# Mutations in a helical minibinder against a bacterial ferredoxin

The binder covered a patch of a bacterial ferredoxin formed by two cysteine-bearing loops and the helical segments beside them. This surface combines small nonpolar side chains and exposed backbone with several acidic residues. The binder itself was a three-helix protein of 80 residues.

Target sequence: MALRITDECINCDVCEPQCPNQAITMGPEIYEIDPSRCTECVGHFGEPQCQVVCPVECIEIDPDHTEGESVLMARYRALAGLEQAPGSDQAPAPSNAAAEDATSDR

Starting binder sequence: SPSPEYARILYLAALRTARMLIRRMPEARREFERLVEKLEYAYYRYVHIEESERSWREVMRAWLEFARLVREVIRRLKAR

Modelled complex:
């Protein structure tokens, strides 16, 4: 399930470098998570690393982006494929299956 | 990921966070100072003495112990 940062964030900067998908960026007032890049660390770690390091526990499941592990794994694979794409200027590849299905089945 | 740069981020975050919460709960000052000192020692050893997995784990352990105090203090402030 994608995560979100609540307004309890104190801008301590510790979560952003821990994200393997570069989903965390500084917003206008607090850090924000891009749900299209957040895999909840599925594919990289056994638990979300941003949650591990957050001192105020302001990183929680985003109720608007609840997703099963199979969807998160598919997103992980899609992001890994984009990062390894030759030339890095390639148009979106049609070979990637949509990773946005709500069910956990592939 | 372990690095001297990230260890510095953790240490500076602890300094700022302790200062902020001590203003809100002065009775926690001694506990914050003790844990910041532990993290400072671990950070110094990792960055300047021995950059190893063991010393990195000590930095993370000190950070997580500090974070636990932060959460406890925030919980107590919300209960007021």
């Amino acid at each position: 399930m994608a995560l979100r940062i609540t307004d309890e964030c104190i801008n301590c900067d510790v979560c952003e470098p821990q994200c393997p998908n570069q989903a965390i960026t500084m917003g206008p007032e607090i850090y924000e998570i891009d749900p299209s890049r957040c895999t909840e660390c599925v594919g990289h770690f056994g638990e979300p690393q941003c949650q591990v390091v957050c001192p105020v526990e302001c990183i929680e499941i985003d109720p608007d982006h609840t997703e099963g592990e199979s969807v998160l794994m598919a997103r992980y694979r899609a992001l890994a494929g984009l990062e390894q794409a030759p030339g890095s200027d390639q148009a979106p590849a049609p070979s990637n299956a949509a990773a946005e299905d709500a069910t956990s089945d592939r | 990921s372990p690095s001297p740069e990230y260890a510095r981020i953790l240490y500076l975050a602890a300094l700022r966070t302790a200062r902020m919460l001590i203003r809100r709960m002065p009775e926690a000052r001694r506990e914050f100072e003790r844990l910041v000192e532990k993290l400072e020692y671990a950070y110094y050893r990792y960055v300047h003495i021995e950059e190893s997995e063991r010393s990195w784990r000590e930095v993370m352990r000190a950070w997580l112990e500090f974070a636990r105090l932060v959460r406890e203090v925030i919980r107590r402030l919300k209960a007021r």

All structures and changes in binding described here were computed, and none was measured at the bench.

In the starting model, binder helix 1 lay along the target from I10 to Q18, while helix 3 covered target V53 to E57 and reached target E8. Each mutant was compared with its parent, the best design at that point. Below, target residues are marked as such, and all others belong to the binder.

## A67V

A67V was predicted to diminish binding and was discarded. Valine rested against target P55 from helix 3, as alanine had, but the binder shifted. R71 gained a hydrogen bond to the backbone of target C54, while S1 lost its backbone hydrogen bond to target Q18. This exchange did not clearly explain the decline.

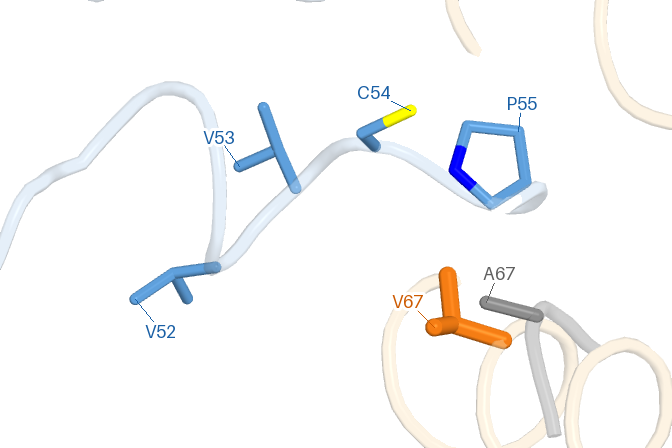
A67V beside target V52, V53, C54 and P55, with the old side chain in gray, the new one in orange and target residues in blue. Each close-up shows one of several predicted models, with close polar atoms joined by dashes; the text follows the consensus of the predictions, so the two can differ.

## L10Y

Predicted binding also diminished with L10Y. In helix 1, tyrosine preserved the leucine's contact with target V14 and added a hydrogen bond to target Q18. However, the binder moved, Y6 lost both its packing and its hydrogen bond at target V14, and S1 released target Q18. The larger ring may have displaced a useful neighbor.

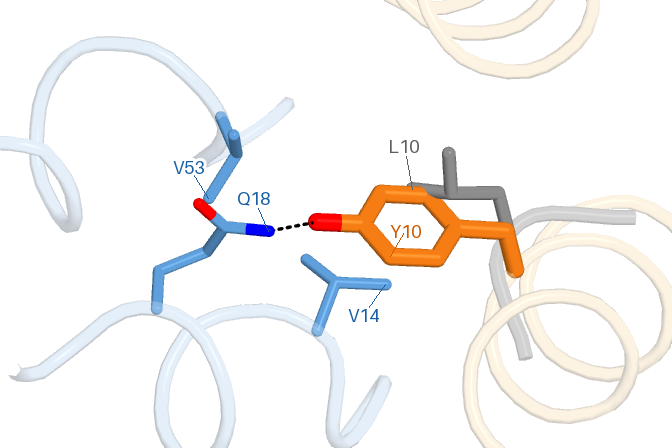
L10Y with target V14, Q18 and V53.

## R16Y

R16Y was predicted to diminish binding greatly. This helix 1 arginine had formed a hydrogen bond to the backbone of target C12 and a salt bridge with target D13. The mutant could not be placed reliably on the target, perhaps because a rigid, neutral ring substitutes poorly for a flexible cation beside an acidic loop.

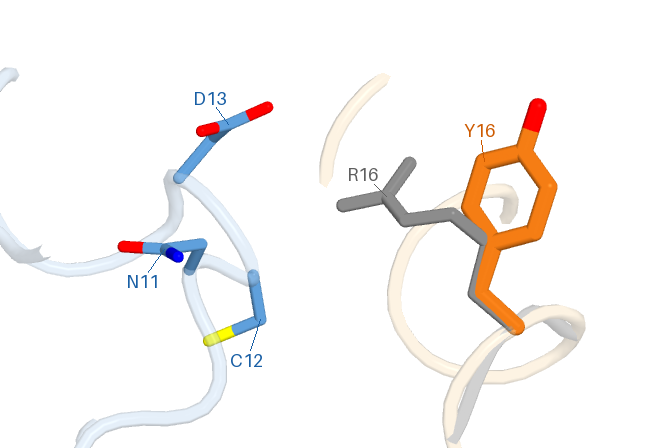
R16Y superimposed on the parent's pose, with target N11, C12 and D13.

## L64V

Shortening a helix 3 side chain through L64V sharply diminished predicted binding. The leucine had only grazed target V52, yet the mutant had no dependable binding orientation. So marginal a contact did not explain the loss, although valine's weaker preference for helices may have contributed.

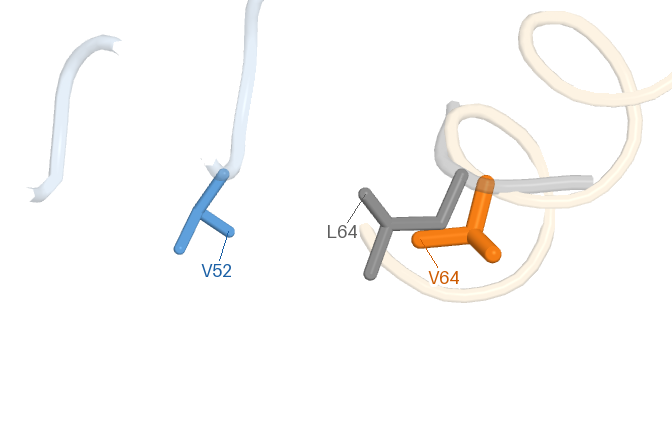
L64V near target V52.

## L12E/E51R/A67V/V70S

Together, L12E/E51R/A67V/V70S were predicted to boost binding, and this mutant became the parent. In helix 3, V70 had only brushed target P55 and V56, whereas S70 packed against that proline and hydrogen-bonded to its backbone. Position 67 stayed against the same proline. Positions 12, in helix 1, and 51, in a loop, had no persistent target contact before or after.

The binder settled into a new pose in which R71 hydrogen-bonded to the backbone of target Q51, V52 and C54. Meanwhile, S1 lost its bond to target Q18, and R16 its links to target C12 and D13. The new backbone bonds from helix 3 plausibly outweighed these losses, but the comparison could not assign credit to any one mutation.

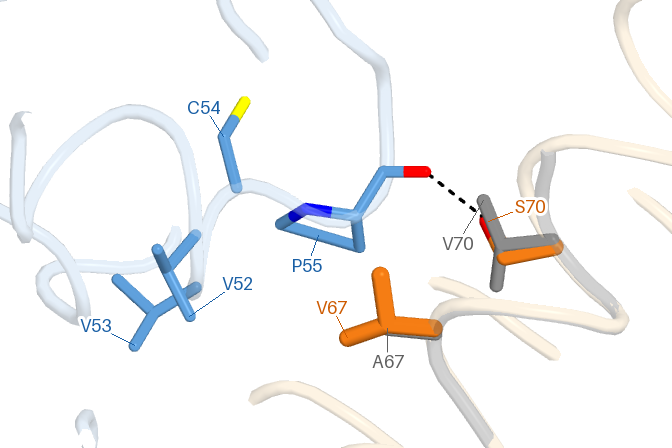
A67V and V70S with target V52, V53, C54 and P55, the old binder superimposed on the new pose.

## R24L

R24L boosted predicted binding and was carried forward. Neither residue at this helix 1 position made lasting contact with the target, but R16 recovered its hydrogen bond to the backbone of target C12. The benefit was presumably indirect, perhaps arising from how the helix was held within the bundle.

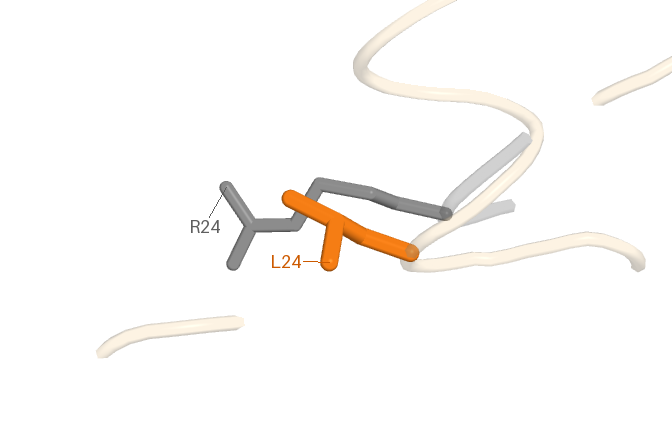
R24L, with no target residue near enough to be drawn.

## Y6F

Removing a hydroxyl group through Y6F was predicted to diminish binding greatly. From helix 1, both rings lay against target V14, P17 and Q18, but only tyrosine hydrogen-bonded to the backbone of target V14 and to target Q18. The binder also shifted, suggesting that the hydroxyl helped to hold the bulky ring in a favorable position.

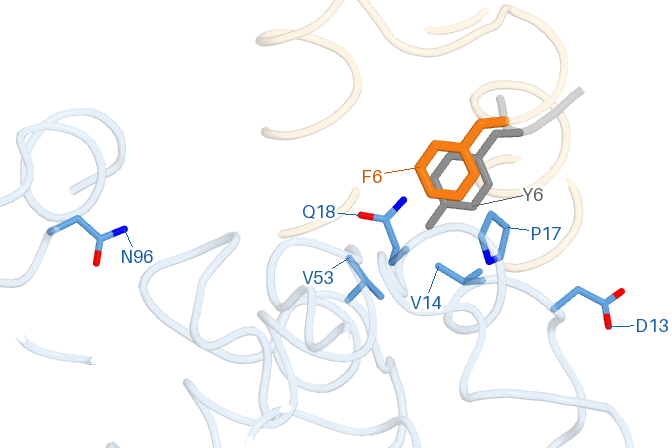
Y6F among target residues including D13, V14, P17 and Q18.

## P2R

With P2R, computed binding was much diminished. Neither proline nor arginine engaged the target consistently from this N-terminal loop, so the contacts offered no explanation. Proline may have helped to organize the start of helix 1.

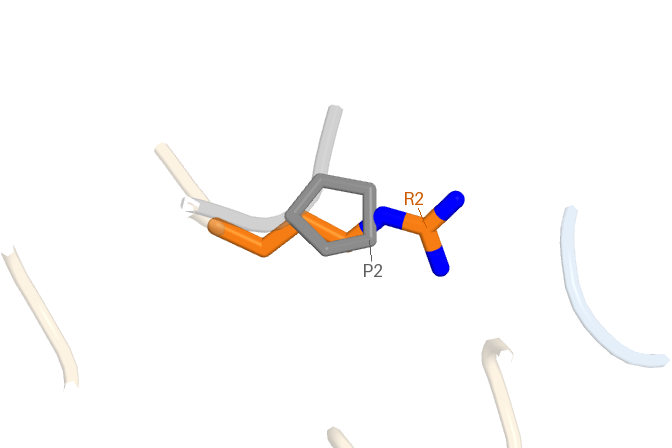
P2R, with the old binder superimposed on the new pose and no target residue close enough to show.

## R71Y

R71Y was predicted to diminish binding severely. From helix 3, arginine had hydrogen-bonded to the backbone of target Q51, V52 and C54. Tyrosine kept only the last of these bonds, while lying against target P55 and E57. The pose changed, costing R16 its bond to target C12 and S70 its packing on target P55. A lone hydroxyl apparently could not replace the spread of hydrogen-bond donors in a guanidinium group.

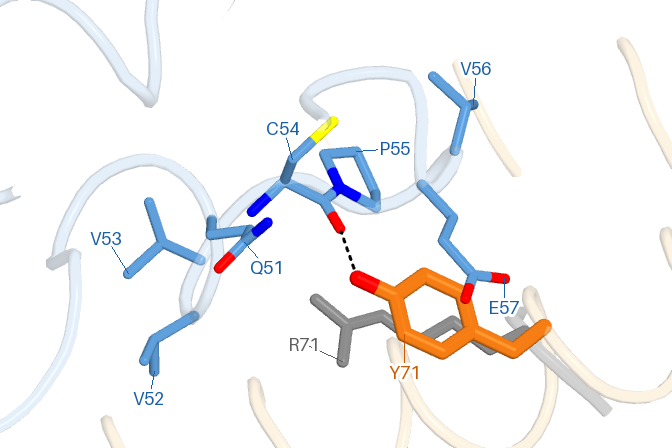
R71Y beside the target segment from Q51 to E57.

## R16N

Modelled binding diminished steeply with R16N. The parent's arginine reached the backbone of target N11 and C12, whereas asparagine held no stable target contact. New packing between L64 and target V52 did not compensate. Although asparagine can donate hydrogen bonds, it was probably too short to span the gap.

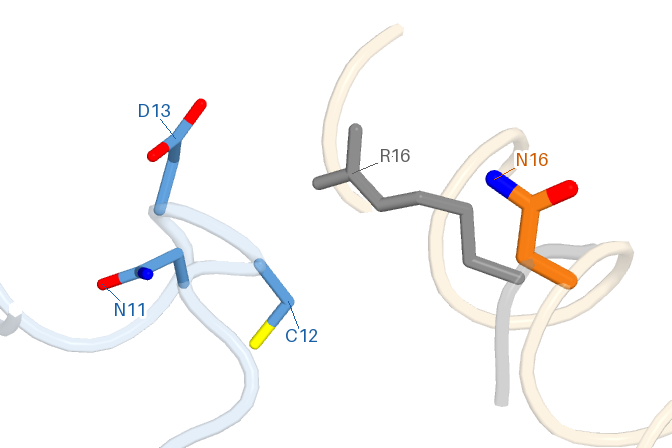
R16N facing target N11, C12 and D13.

## I9Y/A18S/V36I/I74L

The combination I9Y/A18S/V36I/I74L was predicted to diminish binding greatly. In the parent, I9 in helix 1 lay against target D13 and V14, and I74 in helix 3 against target V56. A18 in helix 1 and V36 in helix 2 had no regular target partners. No convincing complex emerged for the mutant. Crowding by the tyrosine or altered packing within the bundle were possible causes, but the mutations could not be judged separately.

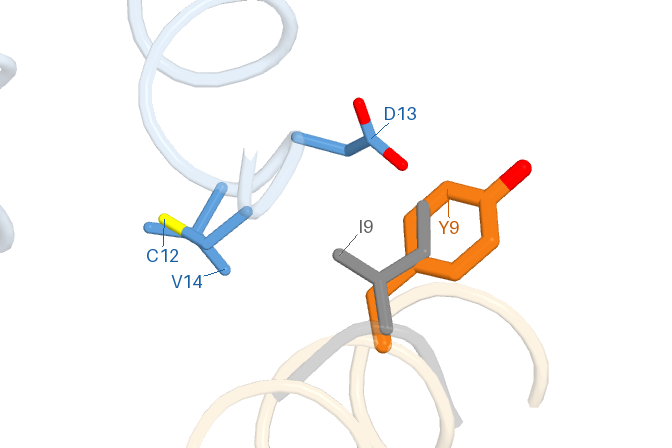
I9Y with target C12, D13 and V14.

## V67A

The reversion V67A diminished predicted binding, so valine was retained. Valine had packed on target P55, whereas alanine merely skimmed target V53, C54 and P55, and R71 lost its bond to target Q51. Gains elsewhere were not enough: L64 met target V52, R71 met target P55, and R75 formed a salt bridge with target E57.

Valine was thus favored here despite being unfavorable in the starting design. Its value seemed to depend on the accompanying mutations and the pose they produced.

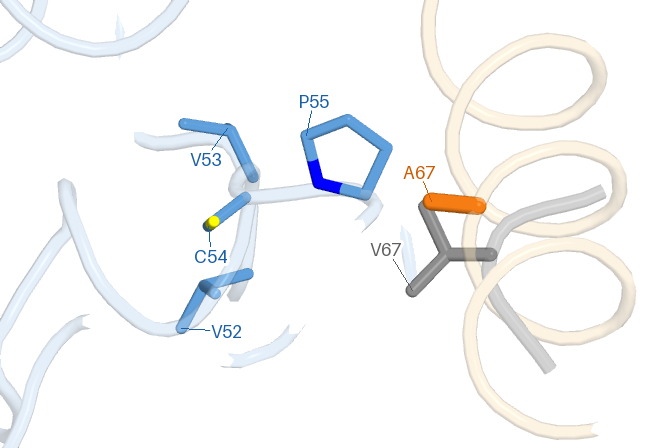
V67A beside target V52, V53, C54 and P55.

## R71K

R71K was predicted to diminish binding by a wide margin. Lysine kept the positive charge, the packing on target E57 and the bond to the backbone of target Q51, but lost the bonds to target V52 and C54. The salt bridge from K78 to target E8 also disappeared. Together with R71Y, this suggested that the site depended on arginine's ability to bridge several backbone groups, which charge alone could not supply.

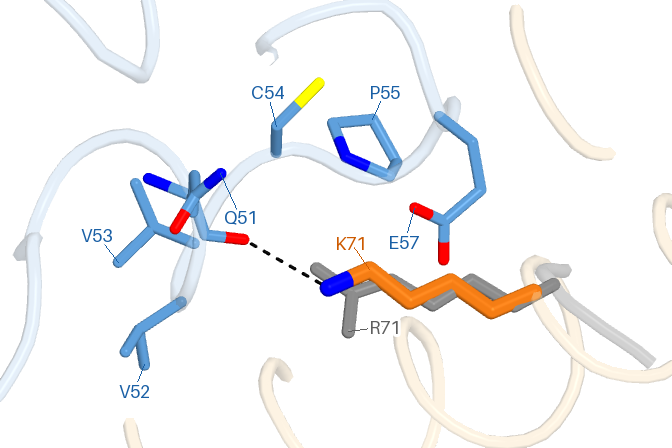
R71K with target Q51 to P55 and E57.

## S1K

At the N-terminus, S1K greatly diminished predicted binding. Serine no longer had a steady target contact in this parent, and lysine made none, leaving the result unexplained by the interface. Like P2R, this mutation added positive charge at the start of the chain, although a shared cause was not established.

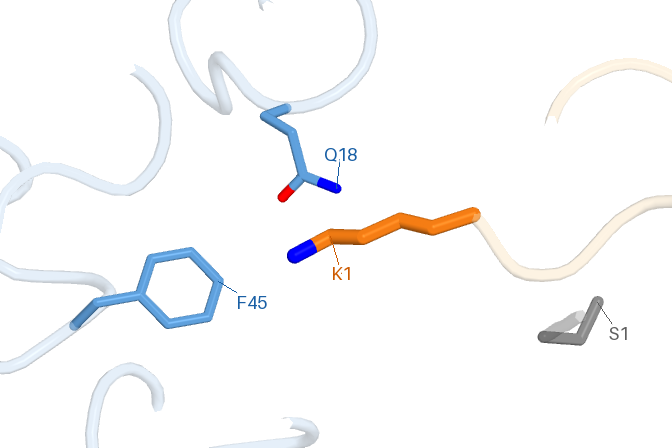
S1K with target Q18 and F45, the old binder superimposed on the new pose.

## T17I

T17I was predicted to boost binding and gave the next parent. Threonine in helix 1 had touched target I10 alone, whereas isoleucine also reached target P55, probably providing a better nonpolar bridge between the two target loops. Nearby contacts rearranged: R16 exchanged its backbone bond at target C12 for one at target I10, and L64 packed on target V52. A13 and M20 lost their packing on target C12 and I10, respectively.

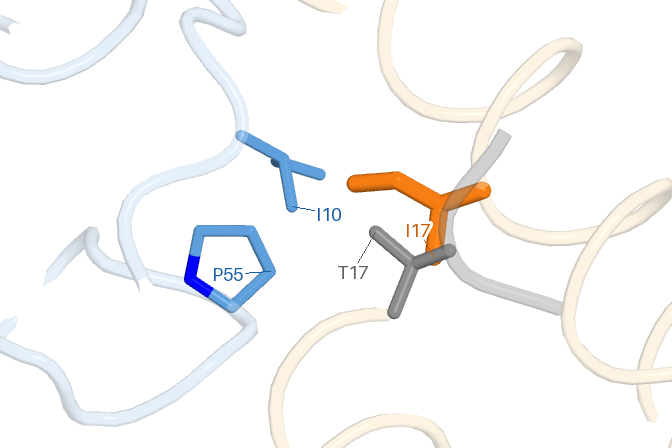
T17I with target I10 and P55.

## S1K/L10F/A13S/K78V

Predicted binding was heavily diminished by S1K/L10F/A13S/K78V. In the parent, L10 lay on target V14, A13 lightly touched target C12 and V14, and K78 in helix 3 paired with target E8, while S1 had no steady partner. The mutant's position on the target was uncertain. Valine could not preserve the salt bridge, but S1K had already been harmful alone, so the effects of the other mutations remained unresolved.

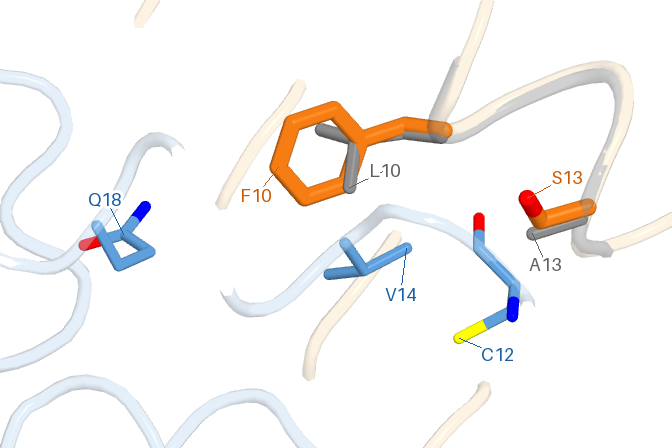
L10F and A13S superimposed on the parent's pose, with target C12, V14 and Q18.

## Y6S

Y6S was predicted to diminish binding and was not kept. Serine lost the tyrosine's hydrogen bonds and packing at target V14 and Q18, retaining only a glancing contact with target P17. R16 also lost its bond to target I10. A hydroxyl on so short a side chain presumably lacked the necessary reach. The contacts did not explain why the penalty was milder than for Y6F, which had a different parent.

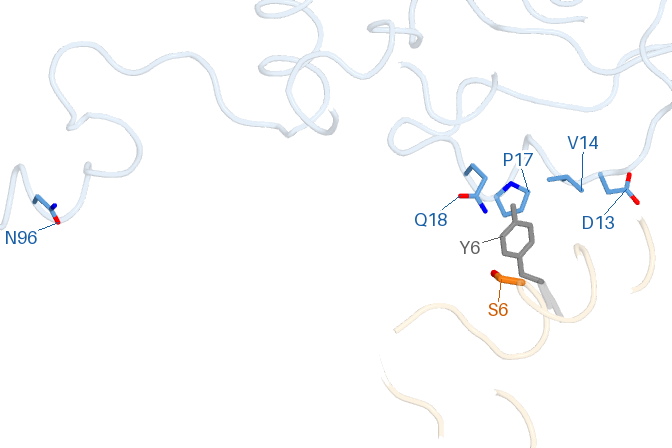
Y6S among target residues including D13, V14, P17 and Q18.

## The final design and the preferences of the target

The best design overall carried L12E/T17I/R24L/E51R/A67V/V70S. It was predicted to bind far better than the starting design, and its interface was modelled with confidence.

Final binder sequence: SPSPEYARILYEAALRIARMLIRLMPEARREFERLVEKLEYAYYRYVHIERSERSWREVMRAWLEFVRLSREVIRRLKAR

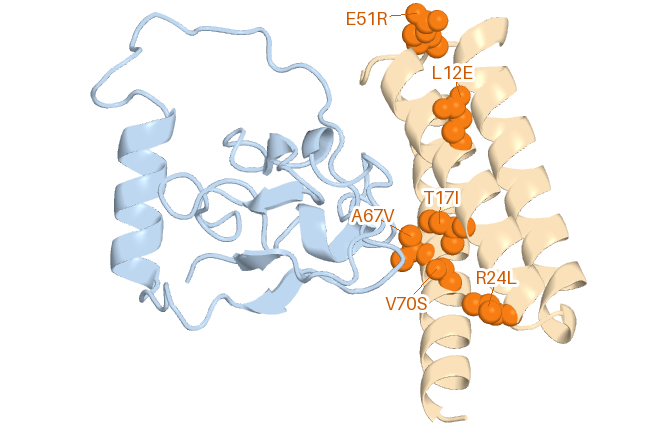
The final complex, with the target in pale blue, the binder in pale orange and side chains that differ from the start as orange spheres.

The predictions favored side chains that reached the target's exposed backbone. Arginine was preferred at position 71, bridging target Q51, V52 and C54, and at position 16, reaching target I10 and N11. Position 6 favored tyrosine, which combined ring packing with hydrogen bonds at target V14 and Q18.

Between these anchors, the favored design enclosed target P55 with I17, W63, V67 and S70. Branched nonpolar residues were individually supported at position 17 and, in the later pose, at 67, whereas the small hydrogen-bond donor at 70 was tested only in combination. I9, L10 and W63 covered target V14, L64 and I74 met target V52 and V56, and R75 and K78 paired with target E57 and E8.

The predictions argued against replacing either anchoring arginine, even with lysine at 71, and against removing the ring or the hydroxyl of Y6. They also disfavored tyrosine at position 10, valine at 64 and basic residues at 1 or 2. Because position 67 reversed its preference as the design changed, these choices are best reassessed whenever the pose moves.